# Substitutions in an antibody Fv against a Bradyrhizobium CopC protein

The target was a copper resistance CopC family protein from Bradyrhizobium.

Target sequence (residues cited without a prefix): MSLRTLLTVAAFAVWPNWAFAHAALVGSSPGSRAVVTHMPDHIDLCFNEPVEVKFSTVQITDEKGTTIPISELKHGADPKCLSATVPPAAAGIYTVKYRVLSQDGHVVKYGFQFTVRERQPVP

Starting Fv (heavy chain H: and light chain L:, each numbered sequentially): VH: QVQLVQSGAEVKKPGASVKVSCKASGYDITDYNMHWVRQAPGQGLEWMGETLPGGDVTTYNEKFKGKATMTRDTSTSTAYMELSSLRSEDTAVYYCTIELPETNALAYWGQGTLVTVSS VL: DIVMTQTPLSLSVTPGQPASISCRSSQSLLLIKGISLLEWYLQKPGQSPKLLIYKASNRYSGVPDRFSGSGSGTDFTLKISRVEAEDVGVYYCFQNFQPPETFGQGTKLEIK

Folding the sequences together gives this model.
């Protein structure tokens, strides 16, 4: 009786240990689904790693899809954060869209919304 | 394996609306950037818009603002594109396609949905 | 909007011969590290488009090595070293650099 020893190479799916390192949002001001009483003076987005300002964009739009004019993006004191000044705006729901370049050269696109609720007048 | 299955062909009269669906198999479609692309008969490809992850945030080609509405249902991993006020010029094949993060390219495509608008 | 201009718009090639398709963008598609956000797609008759090349020069998984992309910034080329019958269809360049994303007009490749 001949026994053919099958060396069963368990074909484990070799998962790449090199997951693409992508910039991921770890905090923002305003935050996702935040409710504020006025449009803040700045939009700030902070990531888990330093990001490239030159090829990154942030856009804020109102409920009609009209773009809110913000300043050029810059780092503040932290190279992991992007900041821009925001003009005063009416109450409503606002959409933030960002397109951020990761350190590894990948573009990450994401969006969230926040609400500006009209403050009642002081009697 | 990633598959995008679109709803079947539609024949509509001018002024009607149509809603095309795009269901992903084998993963949660809402974790990727989804694009919609159209192709009129005998014509090239035309980008219509993109839905971003992180809740129903879309970027529309200006040409299709007010014409197209792109939404998703996270519970069923299904994306939708609704076309309103159909005209004969809206006759086309409509594709959903997914952008992969590692390539920033449109790697997976649905089979296409023919929408025909005629009187 | 970034305009993508392909040349030629139609190409007829004897099997086994090379083919070359040019794509020019109206604005630079160049990111850092020499990366250009330019893609090539093939749409065979009756089929959905299929990704061939991403970031100007990278072949997508499963794409034969007779396909190659080159170029940077505004000028890009897709080459097929030896055209085969299965390569017939329409080739599109595409930029995903900034909205609205745009395709070239397409280049129809036929076999003589």

Every structure and outcome described here was computed, not measured.

## L:F97L

The predicted verdict on L:F97L was reduced binding relative to the starting design, the initial reference. In CDR-L3, L:Phe97 had rested against target Phe55 and made a backbone hydrogen bond to Arg99. The leucine variant could not be placed reliably, so a need for the aromatic ring remained an inference.

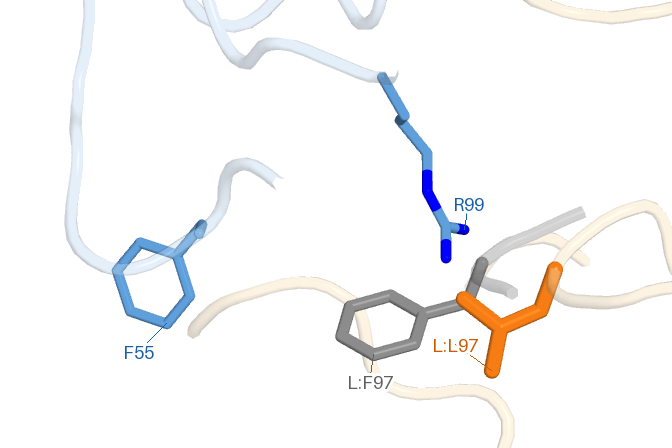
L:F97L near target Phe55 and Arg99, with the old side chain gray, the new one orange and target residues blue. The close-ups each come from a single predicted structure, whose polar contacts are dashed; some don't hold up in repeat predictions, and the text doesn't count them.

## L:I32S

The L:I32S variant was predicted to engage the target about as strongly as the reference and was not kept. In CDR-L1, isoleucine had packed against Glu52, Phe55 and Leu101, which serine only grazed. H:Glu102 also lost its backbone hydrogen bond to His106. The contacts did not explain why these losses were tolerated.

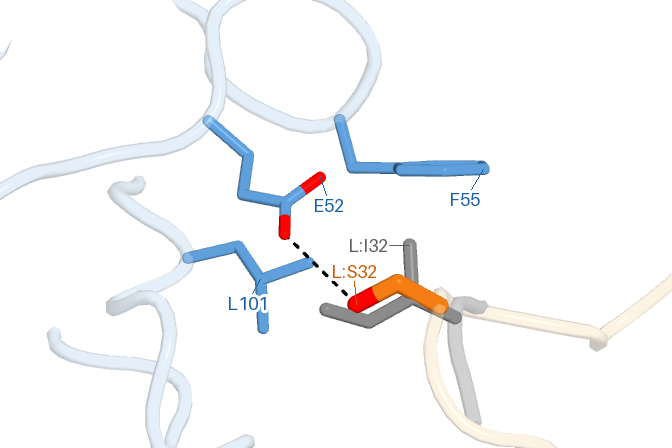
L:I32S near target Glu52, Phe55 and Leu101.

## H:E50P/H:T59S/L:L37M

H:E50P/H:T59S/L:L37M left the Fv a far weaker predicted binder, without a dependable pose. In CDR-H2, H:Glu50 had formed a salt bridge with Lys109 and H:Thr59 a hydrogen bond with Lys97, while L:Leu37 in CDR-L1 had brushed Arg99 and Val107. Proline removed a charge and may have strained the backbone, but its effect was not isolated.

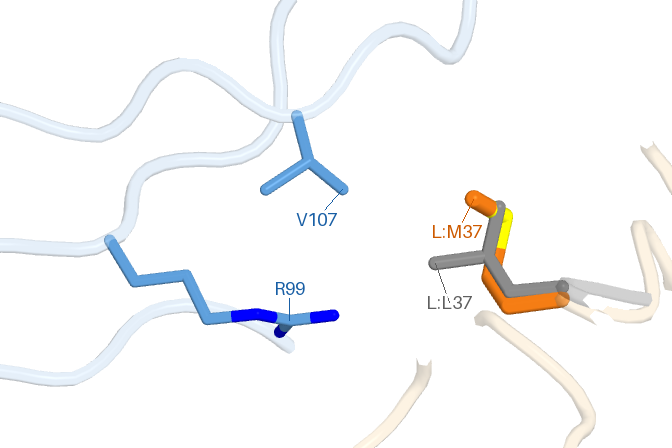
L:L37M near target Arg99 and Val107, with the variant laid onto the reference pose.

## H:N33L/H:L52F/L:L30N

Together, H:N33L/H:L52F/L:L30N favored predicted binding, and this variant became the reference. In CDR-H1, H:Leu33 packed against Lys109, which asparagine had scarcely reached. In CDR-H2, H:Phe52 kept leucine's contacts with Lys109 and Tyr110 and added Lys97. In CDR-L1, L:Asn30 only skimmed Phe55, as leucine had. Elsewhere, H:Pro101 gained packing against His22, and H:Glu102 lost its bond to His106.

Lysine carries its charge on a long hydrocarbon stem, and covering those stems plausibly helped, although no single substitution could be credited.

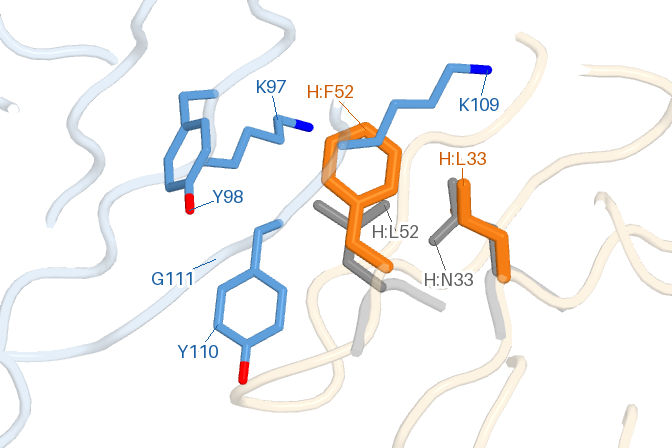
H:L52F and H:N33L near target Lys97, Lys109 and Tyr110.

## H:L33E/L:I32R/L:N96T

The H:L33E/L:I32R/L:N96T substitutions reduced predicted affinity. H:Glu33 still lay against Lys109, and L:Arg32 gained a salt bridge with Glu52, but L:Thr96 in CDR-L3 lost asparagine's hydrogen bonds to Arg99 and Lys109. The pose shifted, adding packing at Gly111 and Phe112 while breaking hydrogen bonds to Gly111 and Gln103 and parting L:Leu31 from Phe55. The new charge pair apparently could not offset the losses.

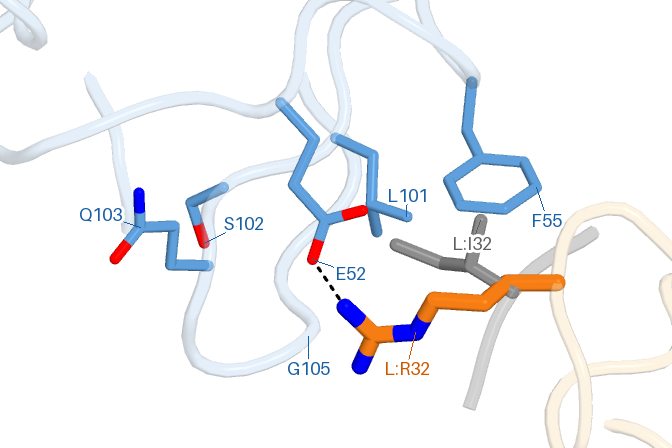
L:I32R near target Glu52, Phe55 and Leu101, with the reference laid onto the new pose.

## H:G54S/H:G55P/L:E101V

After H:G54S/H:G55P/L:E101V, predicted affinity was far lower. Where two CDR-H2 glycines had made little contact, H:Ser54 packed against Tyr110 and H:Pro55 against Gly111 and Phe112. The backbone hydrogen bond with Gly111 passed from H:Pro53 to H:Ser54. In CDR-L3, valine abolished the salt bridge between L:Glu101 and Lys109. That loss may have outweighed the added packing, though restricting the glycine loop could also have hurt.

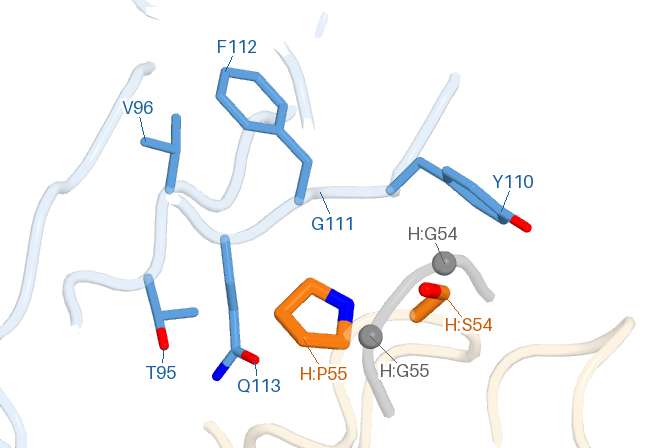
H:G55P and H:G54S near target Tyr110, Gly111 and Phe112.

## L:I32A

For L:I32A, the computed verdict was reduced binding. In this reference, isoleucine lay against Glu52, Leu101, Gln103 and Gly105, whereas alanine packed only against Phe55. H:Val57 gained contact with Phe112, but H:Pro53 and L:Asn96 lost backbone hydrogen bonds, and L:Phe97 lost its packing against Phe55. Serine had been tolerated in the starting design, so size alone was no explanation; polarity or the changed reference may have mattered.

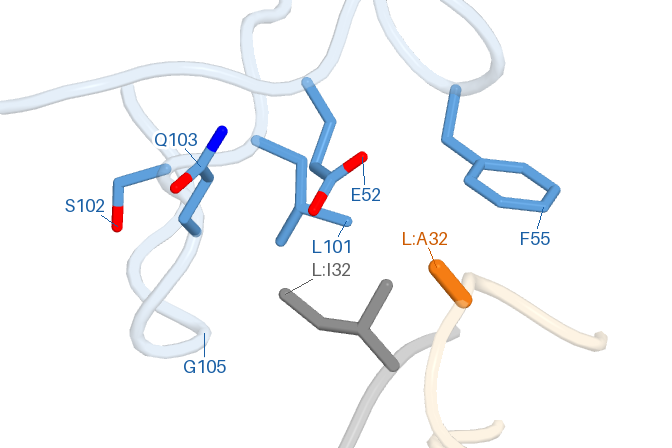
L:I32A near target Glu52, Phe55, Leu101 and Gln103.

## H:F52M/H:E99Q/L:Q98I

The H:F52M/H:E99Q/L:Q98I variant was predicted to engage the target far less strongly than the reference and had no trustworthy pose. Methionine replaced the ring that had met Lys97, Lys109 and Tyr110, and glutamine removed a CDR-H3 charge paired with Lys109. Either seemed a likelier cause than replacing L:Gln98 in CDR-L3, which had made no consistent target contact.

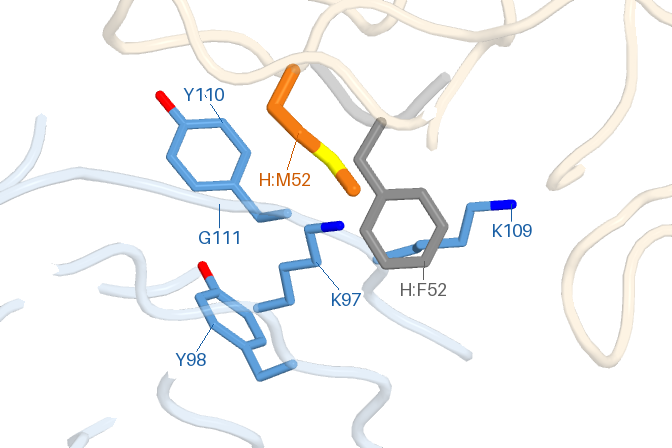
H:F52M near target Lys97, Lys109 and Tyr110.

## H:G55A

H:G55A made the Fv a stronger predicted binder and was carried into the reference. Glycine had hardly met Gly111, whereas alanine formed a backbone-to-backbone hydrogen bond with it and packed against Gly111, Phe112 and Gln113. A methyl group adds surface and narrows the backbone's choice of conformations, which may have settled CDR-H2 against this target strand.

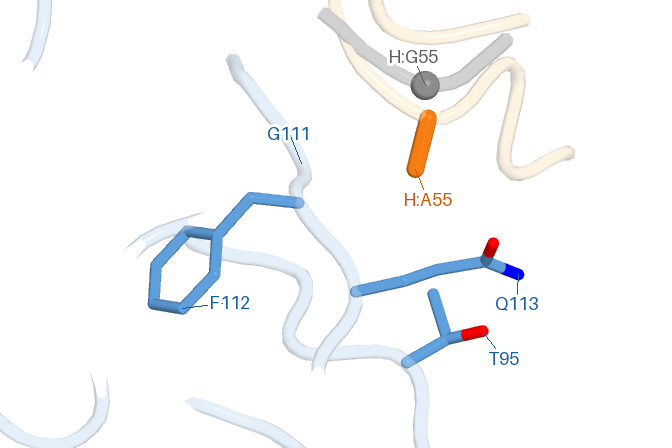
H:G55A near target Gly111, Phe112 and Gln113.

## L:I32E

The L:I32E substitution lowered modelled affinity. Glutamate gave up isoleucine's packing against Leu101, Gln103 and Gly105 and placed a negative charge beside Glu52. Repulsion between the two acids probably contributed, and a new hydrogen bond from L:Lys55 to the Gly105 backbone did not compensate.

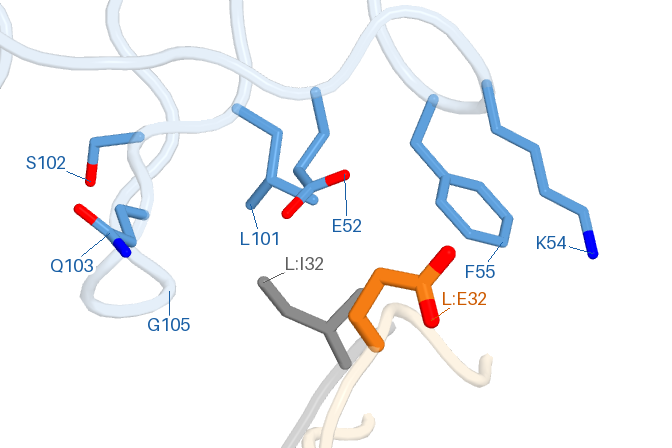
L:I32E near target Glu52, Leu101, Gln103 and Gly105.

## H:P53Q/H:V57H/H:N104V

Within CDR-H2 and CDR-H3, H:P53Q/H:V57H/H:N104V strongly disfavored predicted binding. H:Pro53 had packed against Tyr110 and bonded to the Gly111 backbone, H:Val57 had met Thr95 and Lys97, and H:Asn104 had hydrogen-bonded to the Val107 backbone. A valine side chain cannot make that last bond, but the pose was uncertain and the three effects could not be separated.

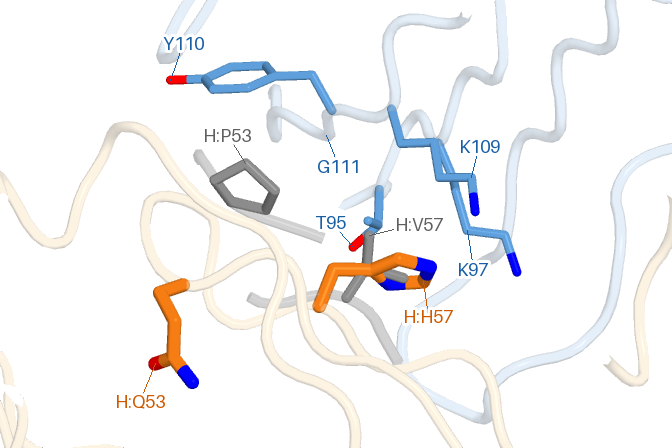
H:V57H and H:P53Q near target Thr95, Lys97 and Tyr110, with the variant laid onto the reference pose.

## H:A55G/H:V57E/L:I32K

After H:A55G/H:V57E/L:I32K, computed affinity was much lower. Restoring glycine surrendered alanine's backbone bond and close packing, and L:Lys32 only grazed Glu52 and Gln103 where isoleucine had packed. H:Glu57 kept valine's contacts and added a hydrogen bond to target Thr61, while H:Asp31 gained one to Tyr110. Given the effect of H:G55A alone, its reversal probably explained part of the decline.

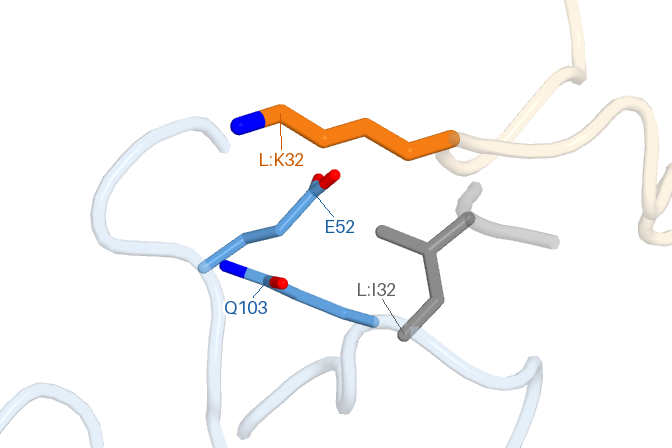
L:I32K near target Glu52 and Gln103, with the reference laid onto the new pose.

## H:A55Y/H:N104D/L:I32Y

The predicted verdict on H:A55Y/H:N104D/L:I32Y was greatly reduced binding, and no reliable complex emerged. Tyrosines may have crowded the sites that H:Ala55 had filled beside Gly111 and L:Ile32 beside Leu101. Aspartate also lacked the amide with which H:Asn104 could donate a hydrogen bond to Val107. Any of these could have contributed.

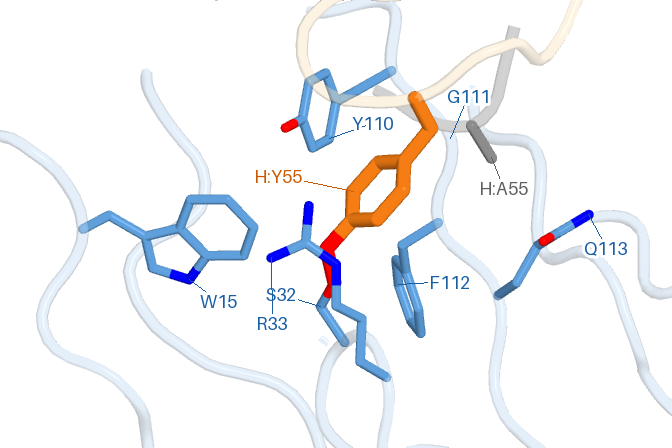
H:A55Y near target Gly111, Phe112 and Gln113.

## H:E99A

The H:E99A variant was predicted to engage the target far less strongly than the reference. Alanine removed the CDR-H3 carboxylate that had paired with Lys109, and the Fv could no longer be positioned with confidence. This single substitution gave the clearest evidence that the salt bridge mattered.

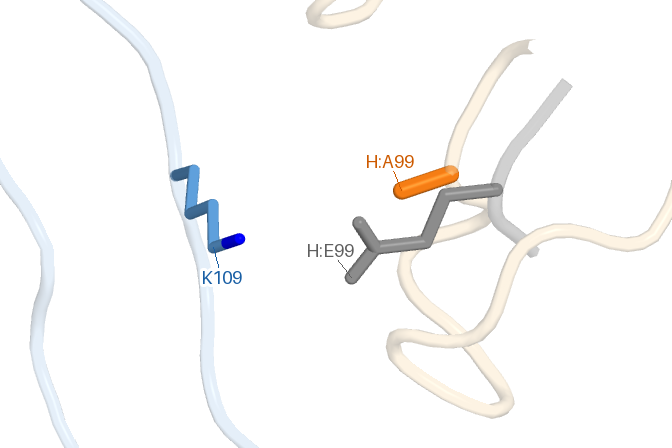
H:E99A near target Lys109.

## The resulting design and what the predictions favored

The best design carried H:N33L/H:L52F/H:G55A/L:L30N. It was predicted to bind far better than the starting Fv, with moderate confidence in its modelled interface.

Final sequence: VH: QVQLVQSGAEVKKPGASVKVSCKASGYDITDYLMHWVRQAPGQGLEWMGETFPGADVTTYNEKFKGKATMTRDTSTSTAYMELSSLRSEDTAVYYCTIELPETNALAYWGQGTLVTVSS VL: DIVMTQTPLSLSVTPGQPASISCRSSQSLNLIKGISLLEWYLQKPGQSPKLLIYKASNRYSGVPDRFSGSGSGTDFTLKISRVEAEDVGVYYCFQNFQPPETFGQGTKLEIK

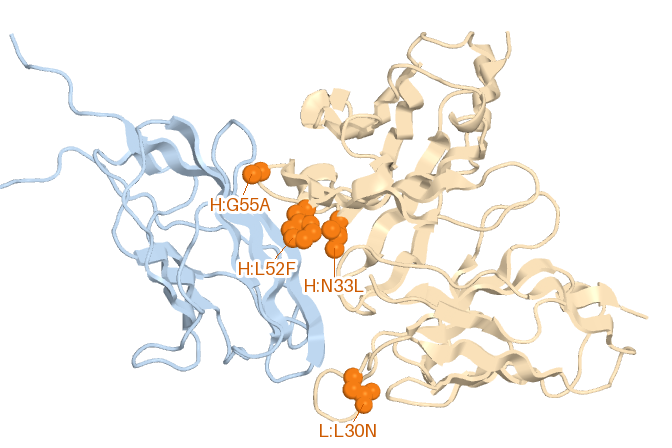
The final complex, with the target pale blue, the binder pale orange and side chains that differ from the start as orange spheres.

The predictions favored surrounding target Lys109 with the acids H:Glu50, H:Glu99 and L:Glu101 and the amide of L:Asn96, although only H:Glu99 was tested alone. Nonpolar H:Leu33 and aromatic H:Phe52, introduced together, packed against the same lysine. Along the target backbone, the favored design placed a small alanine at H:55 beside Gly111 and a hydrogen-bond donor, H:Asn104, beside Val107. Phenylalanine was preferred to leucine at L:97, facing Phe55, and nothing tried at L:32 surpassed isoleucine.

The predictions argued against removing acids around Lys109, placing an acid beside Glu52 and, less certainly, putting bulky rings at H:55 or L:32. Variants that gained a salt bridge or hydrogen bond while sacrificing established contacts repeatedly fared worse.